Side chain swaps in a minibinder against a Magnetospirillum ACB domain-containing protein

The target, an ACB domain-containing protein from Magnetospirillum, is modelled with this sequence: MSEEKAMGATVRLMPHYDPHWQERLEAAKARQAELLSHEGLLTEAEQTQLMELRQEADRAFNARFRTTAEYRDFYVGRARDLLEEEGIDMPIPFLPDDATLEEIDRVLGMVWQAVEVTNSETF

The starting minibinder has 64 residues: SLEELRERTLKEIAVLRAYIKKEIEKVRASGKSEEEKEEIILELKNQLLRFYLNLYYYLDQEAQ

Folding the sequences together gives this model.
Amino acid sequence: MSEEKAMGATVRLMPHYDPHWQERLEAAKARQAELLSHEGLLTEAEQTQLMELRQEADRAFNARFRTTAEYRDFYVGRARDLLEEEGIDMPIPFLPDDATLEEIDRVLGMVWQAVEVTNSETF
Amino acid sequence: SLEELRERTLKEIAVLRAYIKKEIEKVRASGKSEEEKEEIILELKNQLLRFYLNLYYYLDQEAQ
Repeated sequence: MSEEKAMGATVRLMPHYDPHWQERLEAAKARQAELLSHEGLLTEAEQTQLMELRQEADRAFNARFRTTAEYRDFYVGRARDLLEEEGIDMPIPFLPDDATLEEIDRVLGMVWQAVEVTNSETF
Repeated sequence: SLEELRERTLKEIAVLRAYIKKEIEKVRASGKSEEEKEEIILELKNQLLRFYLNLYYYLDQEAQ
């Protein structure tokens, strides 16, 4: 069996895998929903709290991925869908199964840049 | 319901976009080096992108 894993399966582990990621994510989502349920504009403190909760949800969701290939498949797949939705004809660079998180995030950054340029967003 | 989820999604996008723009303006006005500013701004923009992509995952999950 190990020969088959060696023949095509080179993987890189995600640094922050957490088997409890779903519980963490649901807790953050519930708190976000509470903040967003009231009428009117959020106060400055509430906006900061919402951003902190969103950062926690991001960390929790990403902790579901055991390998960078899983992270790549999820985000590059949805990034491809986003490019199609925006009408952007941009090829996405190839990422091997052992790509680093940094390499994957760099490719995602290219997609974001194309979307923001197309939508005339300047930050 | 899908209507409630859609409304919450739109509110979250608007709040996050406004927050990220505000944070980028603070970084640009800071005394940090230009290198530090570029790194922080890139990460803030990537947070917005990941939220965008994760939000569609949340919508799909809730629609199930």

The site is mostly helical, and the binder lays two helices across it. The first meets target Leu36, Leu50, Met51 and Arg54, and also reaches a target loop carrying Glu121 and Phe123. The second covers a largely hydrophobic surface that includes target Phe61, Tyr75, Leu82, Leu108 and Trp112, with the charged Asp58 and Arg78 alongside.

All structures and effects here are computed from predicted interfaces, with nothing measured. Each mutant is compared with the parent sequence, meaning the best design so far, and its swaps carry forward only if it scores above that parent.

Tyr57Trp leaves predicted affinity about the same. Either ring packs against target Phe74 and Arg78, so the larger indole appears to find nothing useful that tyrosine does not already reach.

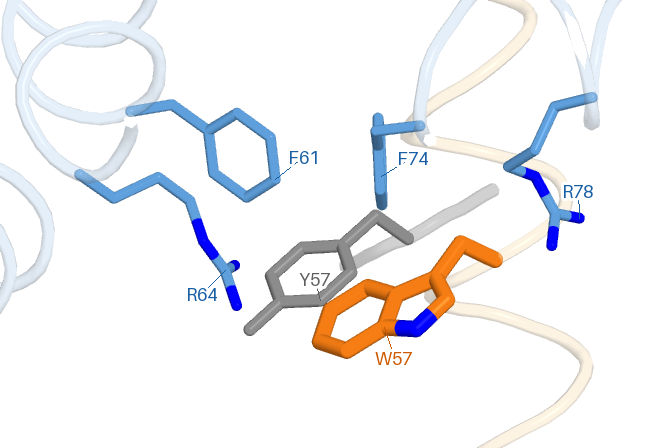
Tyr57Trp, with the old side chain in gray, the new one in orange, and target Phe61, Arg64, Phe74 and Arg78 in blue. In every panel, a dashed line is a polar contact in that particular model; the text follows the consensus of the predictions, so the two can differ.

Ile24Phe/Tyr56Arg scores level with the parent sequence. Binder Arg56 forms a salt bridge with target Glu85, which the tyrosine only grazes. However, binder Phe24 gives up the isoleucine's packing on target Phe123, and binder Arg17 and Arg28 lose their polar links to the same loop. A gain and a loss may be cancelling, though the pair cannot establish that.

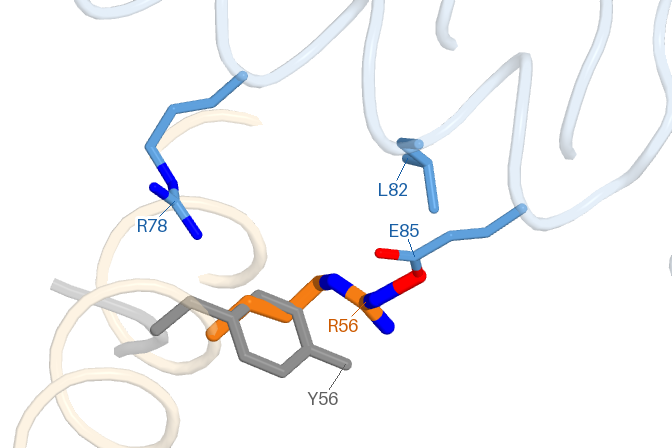
Tyr56Arg beside target Arg78, Leu82 and Glu85.

Val15Glu is predicted to bind better. The valine rests on target Leu50, whereas the glutamate forms a salt bridge with target Arg54. Elsewhere, binder Lys45 gains a hydrogen bond to the backbone of target Phe123, and binder Leu16 comes off target Arg54. Pairing with that arginine's charge is plausibly worth more than a small hydrophobic contact. Glu15 joins the parent sequence.

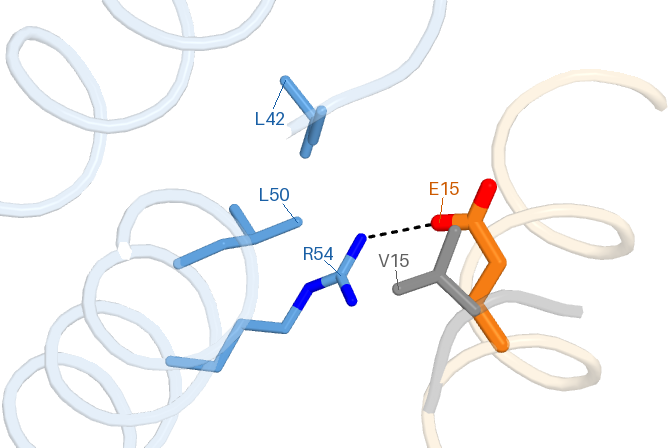
Val15Glu with target Leu42, Leu50 and Arg54.

Tyr57Leu makes no appreciable difference to predicted binding. In the current parent the tyrosine lies against target Phe61 and Phe74, while leucine contacts target Arg78 instead. Together with the tryptophan result, this suggests that binder position 57 accepts various bulky side chains and does not need a ring.

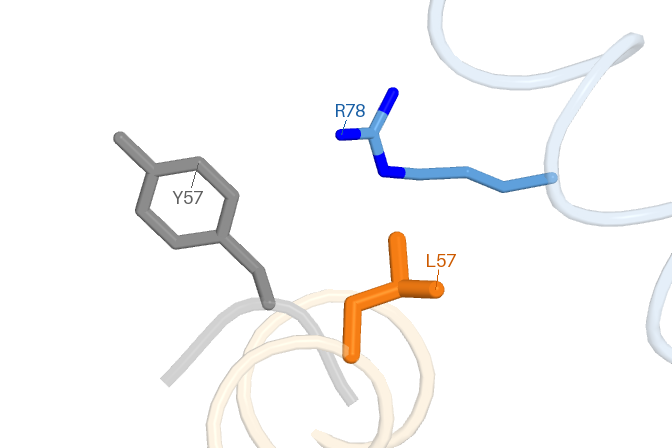
Tyr57Leu near target Arg78, with the old binder overlaid on the new pose.

Glu12Asp/Asn46Ser gives a large predicted gain. Binder Glu12 hardly engages target Arg54, but the shorter aspartate packs against it and forms a salt bridge. Binder Ser46 trades the asparagine's hydrogen bond to the backbone of target Asp105 for packing on target Asp105 and Leu108. Nearby, binder Leu42 settles onto target Gly109 and Met110, and binder Glu39 pairs with target Arg106. Shorter side chains may let the helices seat more closely, but the credit cannot be divided between the swaps. Both carry forward.

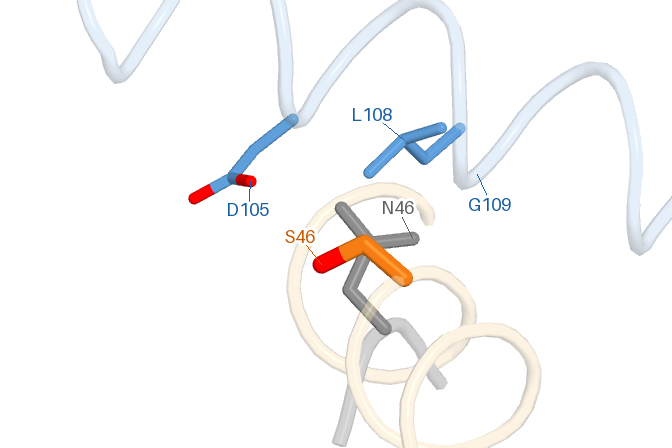
Asn46Ser against target Asp105, Leu108 and Gly109.

With Leu48Tyr, predicted affinity decreases sharply. The leucine touches both target Trp112 and Phe123, and tyrosine keeps only the tryptophan. Binder Lys21, Ile24 and Arg28 lose their hold on target Phe123 as well. The longer, rigid ring probably displaces that phenylalanine from its place between the binder helices.

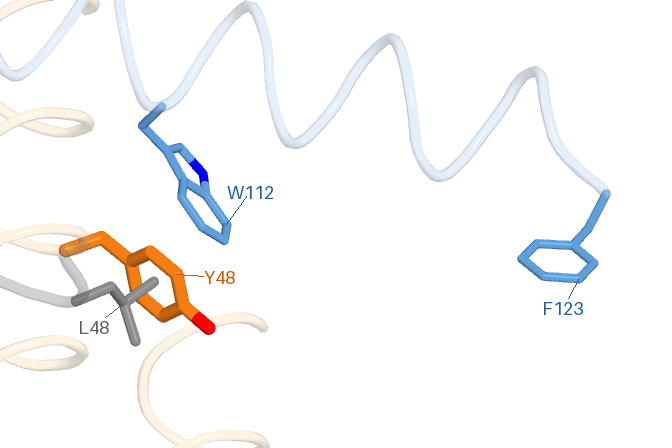
Leu48Tyr with target Trp112 and Phe123.

Leu42His/Arg50Tyr is predicted to bind far worse. In the parent, binder Leu42 covers target Gly109, Met110 and Gln113, while binder Arg50 bridges target Asp58 and Asp105, hydrogen bonds to target Tyr71 and packs on that ring and target Tyr75. The mutant cannot be placed reliably on the target, so its contacts are unknown. Making a packing residue more polar could hurt, as could removing a positive charge from between acids.

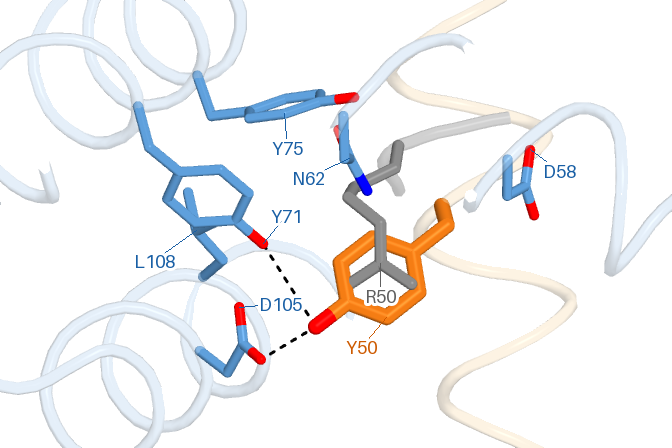
Arg50Tyr among target Asp58, Asn62, Tyr71, Tyr75, Asp105 and Leu108.

Lys45Trp/Leu53Asp scores below the parent sequence. Binder Trp45 keeps much of the lysine's packing but loses its salt bridge to target Glu116 and its hydrogen bond to the backbone of target Phe123. Binder Asp53 gains a salt bridge to target Arg78 while giving up the leucine's contact with target Ala79 and Leu82. Binder Lys21 and Ile24 also leave the target loop. Either swap could be responsible, and the new charge pair evidently does not cover the cost.

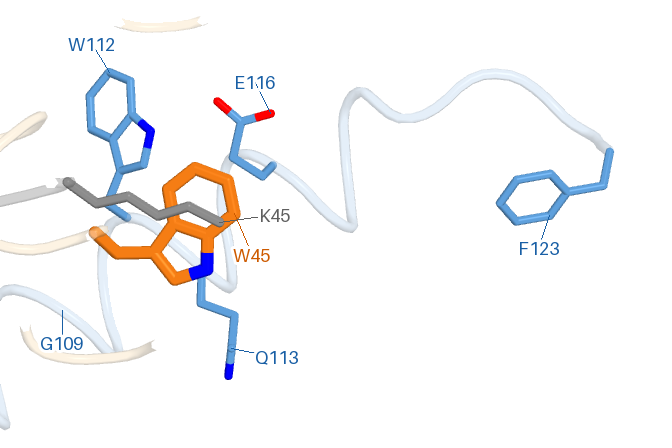
Lys45Trp with target Gly109, Trp112, Gln113, Glu116 and Phe123.

For Tyr58Trp, predicted binding is essentially unchanged. Both side chains lean on target Phe61, and an added hydrogen bond from binder Arg17 to the backbone of target Glu121 brings no clear benefit.

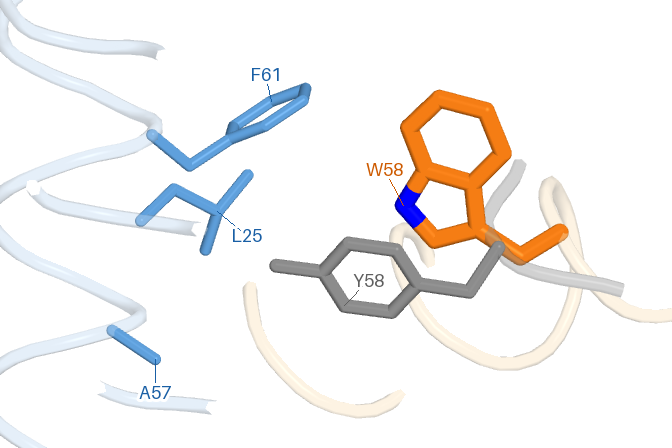
Tyr58Trp near target Leu25, Ala57 and Phe61.

Lys11Ala/Leu49Phe is predicted to weaken binding. Binder position 11 has no consistent target contact in either this parent or the mutant. Binder Phe49 keeps the leucine's contacts with target Leu108, Val111 and Trp112 and adds target Leu82, but the binder shifts. Its Leu42 leaves target Gly109 and Met110, its Glu39 loses target Arg106, and its Glu43 approaches the like charge of target Asp58. An overfilled pocket is a reasonable guess, although the alanine's part is not isolated.

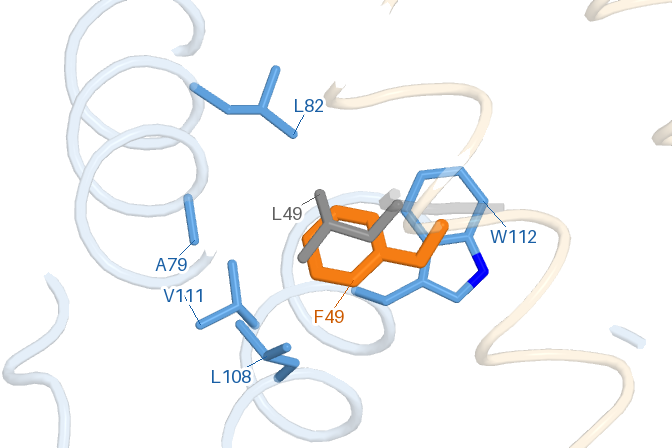
Leu49Phe among target Ala79, Leu82, Leu108, Val111 and Trp112.

With Leu16Phe, predicted affinity increases. Leucine reaches only target Met51, whereas the ring extends over target Arg54 and Gln55 too, and binder Tyr19 and Gln47 gain hydrogen bonds to that glutamine. A flat aromatic face seems to suit the surface formed by these long side chains. Phe16 is kept.

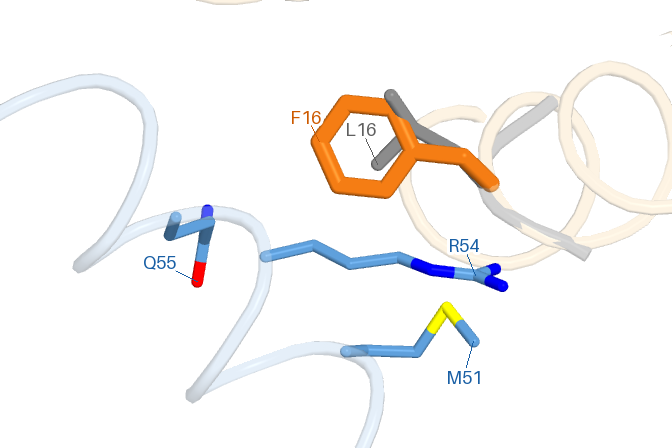
Leu16Phe against target Met51, Arg54 and Gln55.

Ile20Ser produces a large predicted loss. Direct contacts explain little, since the isoleucine only brushes target Gln55 and serine has no steady partner. Its neighbours change more: binder Arg17 loses its salt bridge to target Glu121 and its packing on target Phe123, and binder Tyr19 loses its hydrogen bond to target Gln55. The isoleucine may support the binder's own packing in a way that a small polar residue cannot.

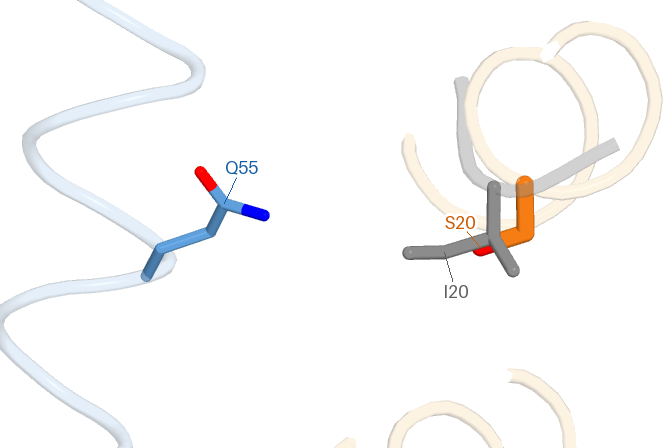
Ile20Ser near target Gln55.

Lys45Ser/Arg50Lys is predicted to bind worse. Binder Ser45 still touches target Trp112 but lacks the lysine's polar links to target Gln113, Glu116 and Phe123. Binder Lys50 holds on to target Asp105 and Tyr71 but loses target Asp58, perhaps because its compact amine cannot span the acids as arginine's broad guanidinium does. Both swaps remove a salt bridge, so neither can be singled out.

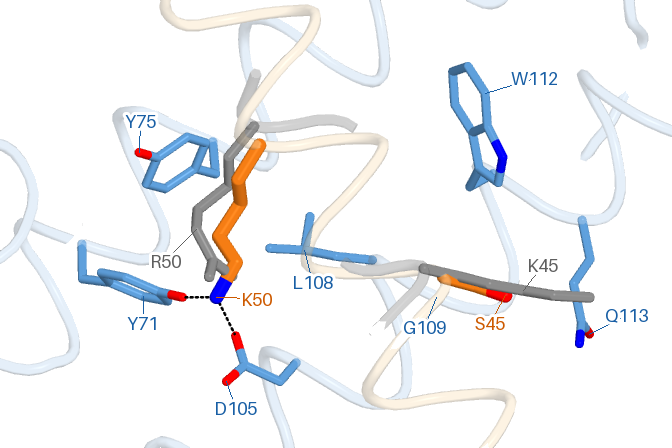
Lys45Ser/Arg50Lys with target Tyr71, Tyr75, Asp105, Leu108, Gly109, Trp112 and Gln113.

Phe16Trp scores below the parent sequence. Tryptophan contacts target Met51, Arg54 and Gln55 just as phenylalanine does, but binder Phe51 loses its packing on target Arg54. Binder position 16 appears to have a preferred size, with leucine covering too little and tryptophan disturbing its surroundings.

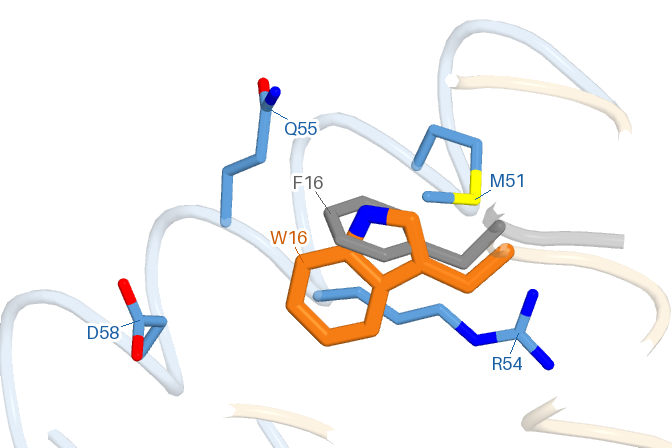
Phe16Trp beside target Met51, Arg54, Gln55 and Asp58.

Asp12Tyr is predicted to weaken binding greatly. The tyrosine packs on target Leu36 and Arg54 but cannot replace the aspartate's salt bridge to that arginine. On the other helix, binder Glu39 loses target Arg106 and binder Leu42 loses target Gly109 and Met110. This suggests that a short acid at position 12 helps seat the whole binder.

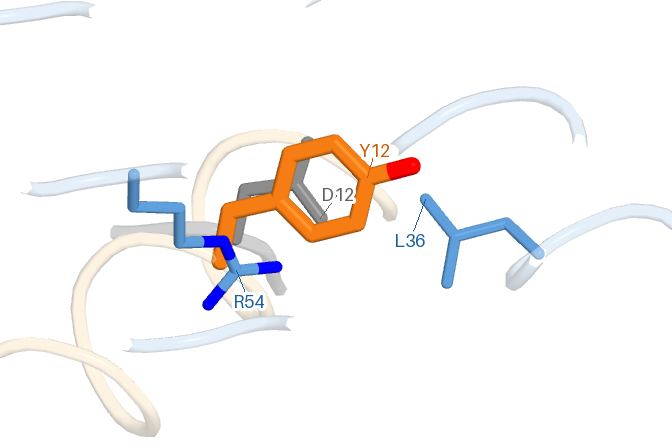
Asp12Tyr with target Leu36 and Arg54.

Leu42Phe brings a predicted loss. Leucine fits against target Arg106, Gly109, Met110 and Gln113, while phenylalanine moves over to target Glu102 and Asp105, and the bridge from binder Glu39 to target Arg106 breaks. A glycine leaves a shallow hollow on a helix surface, and this one seems to accommodate leucine better than a rigid ring.

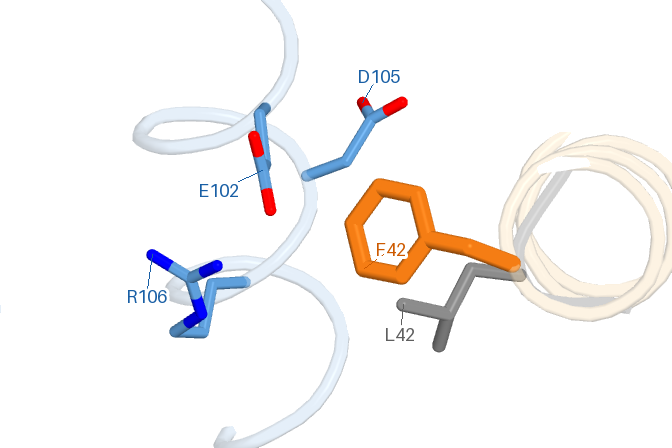
Leu42Phe near target Glu102, Asp105 and Arg106, with the old binder overlaid on the new pose.

Glu38Gly scores about even with the parent sequence. The swap removes a salt bridge to target Arg106 and puts nothing in its place. Ion pairs exposed to water often contribute little, which may be the case here.

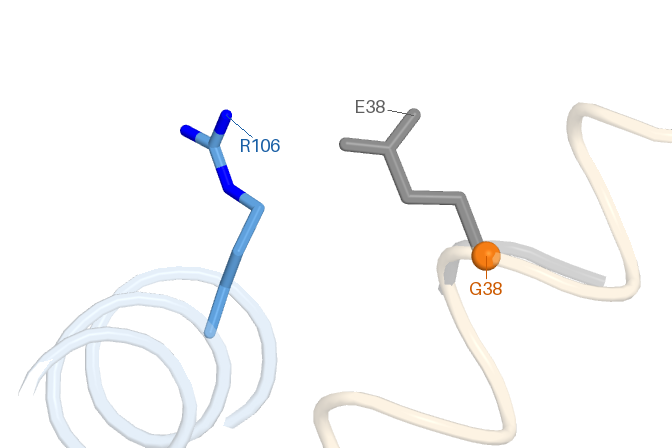
Glu38Gly beside target Arg106.

With Arg17Lys, predicted affinity holds steady. Lysine preserves the salt bridge to target Glu121 and packs on target Trp112, in place of the arginine's backbone hydrogen bond and packing in the target loop. Either positive side chain appears adequate, and the parent keeps arginine.

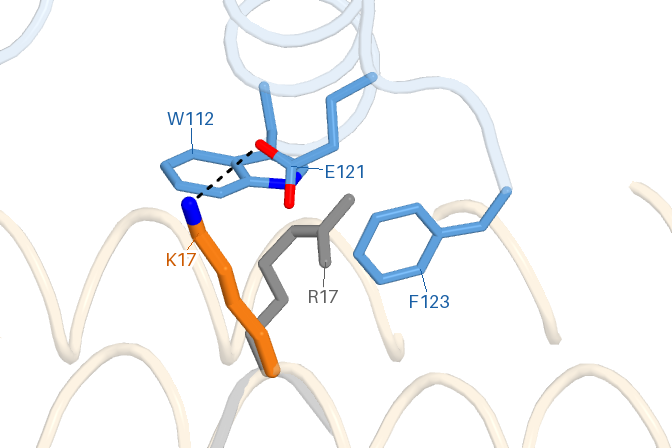
Arg17Lys with target Trp112, Glu121 and Phe123.

Tyr56Met is predicted to strengthen binding. Neither residue makes much contact: tyrosine skims target Glu85 and methionine skims target Arg78. Elsewhere, binder Ser46 gains a hydrogen bond to the backbone of target Asp105, and binder Arg50 and Leu53 gain packing on target Leu108 and Tyr75, respectively. Against that, binder Phe16 leaves target Gln55, and binder Glu39 and Lys45 lose polar links to target Arg106 and Gln113. The second helix may settle more favorably, but the contacts give no clear explanation. Met56 is kept.

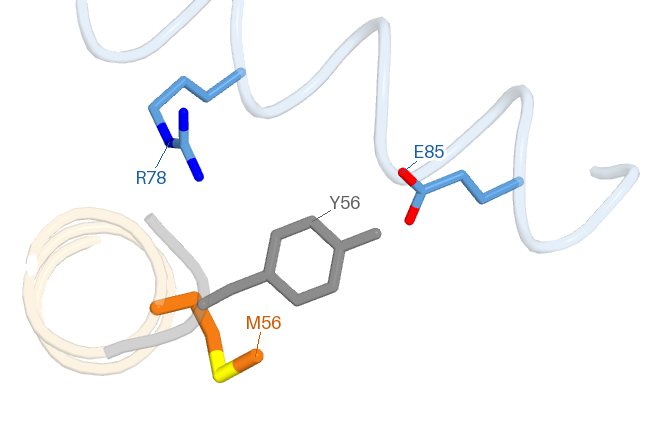
Tyr56Met near target Arg78 and Glu85.

The best design overall is Glu12Asp/Val15Glu/Leu16Phe/Asn46Ser/Tyr56Met. It is predicted to bind far better than the starting sequence, and its interface is modelled with confidence.

Its sequence is: SLEELRERTLKDIAEFRAYIKKEIEKVRASGKSEEEKEEIILELKSQLLRFYLNLMYYLDQEAQ

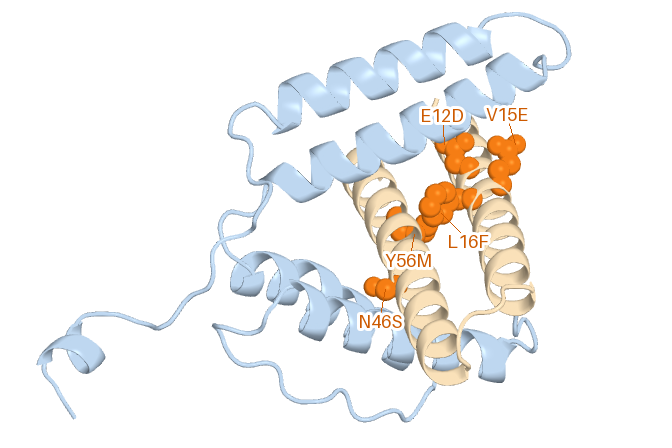
The whole final complex, with the target in pale blue, the binder in pale orange and side chains that differ from the start as orange spheres.

On the binder's first helix, the predictions favor acids facing target Arg54, with aspartate at position 12 and glutamate at 15. At binder position 16, against target Met51, they prefer phenylalanine to both leucine and tryptophan. They also favor keeping binder Ile20 over a small polar replacement, despite its slight contact with the target.

On the second helix, they favor leucine at binder position 42 over target Gly109 and Met110, and at 48 beside target Trp112. Paired swaps give less direct support for a small Ser46, for Leu49 and Leu53 on the hydrophobic surface, and for binder Lys45 and Arg50 facing target Glu116 and Asp105. Methionine is preferred to tyrosine at binder position 56, for unclear reasons.

Binder positions 17, 38, 57 and 58 tolerate the swaps tried, with no predicted gain. What the predictions chiefly disfavor is putting aromatic rings in place of the second helix's well-fitted leucines, or giving up the charge pairs at binder positions 12, 45 and 50.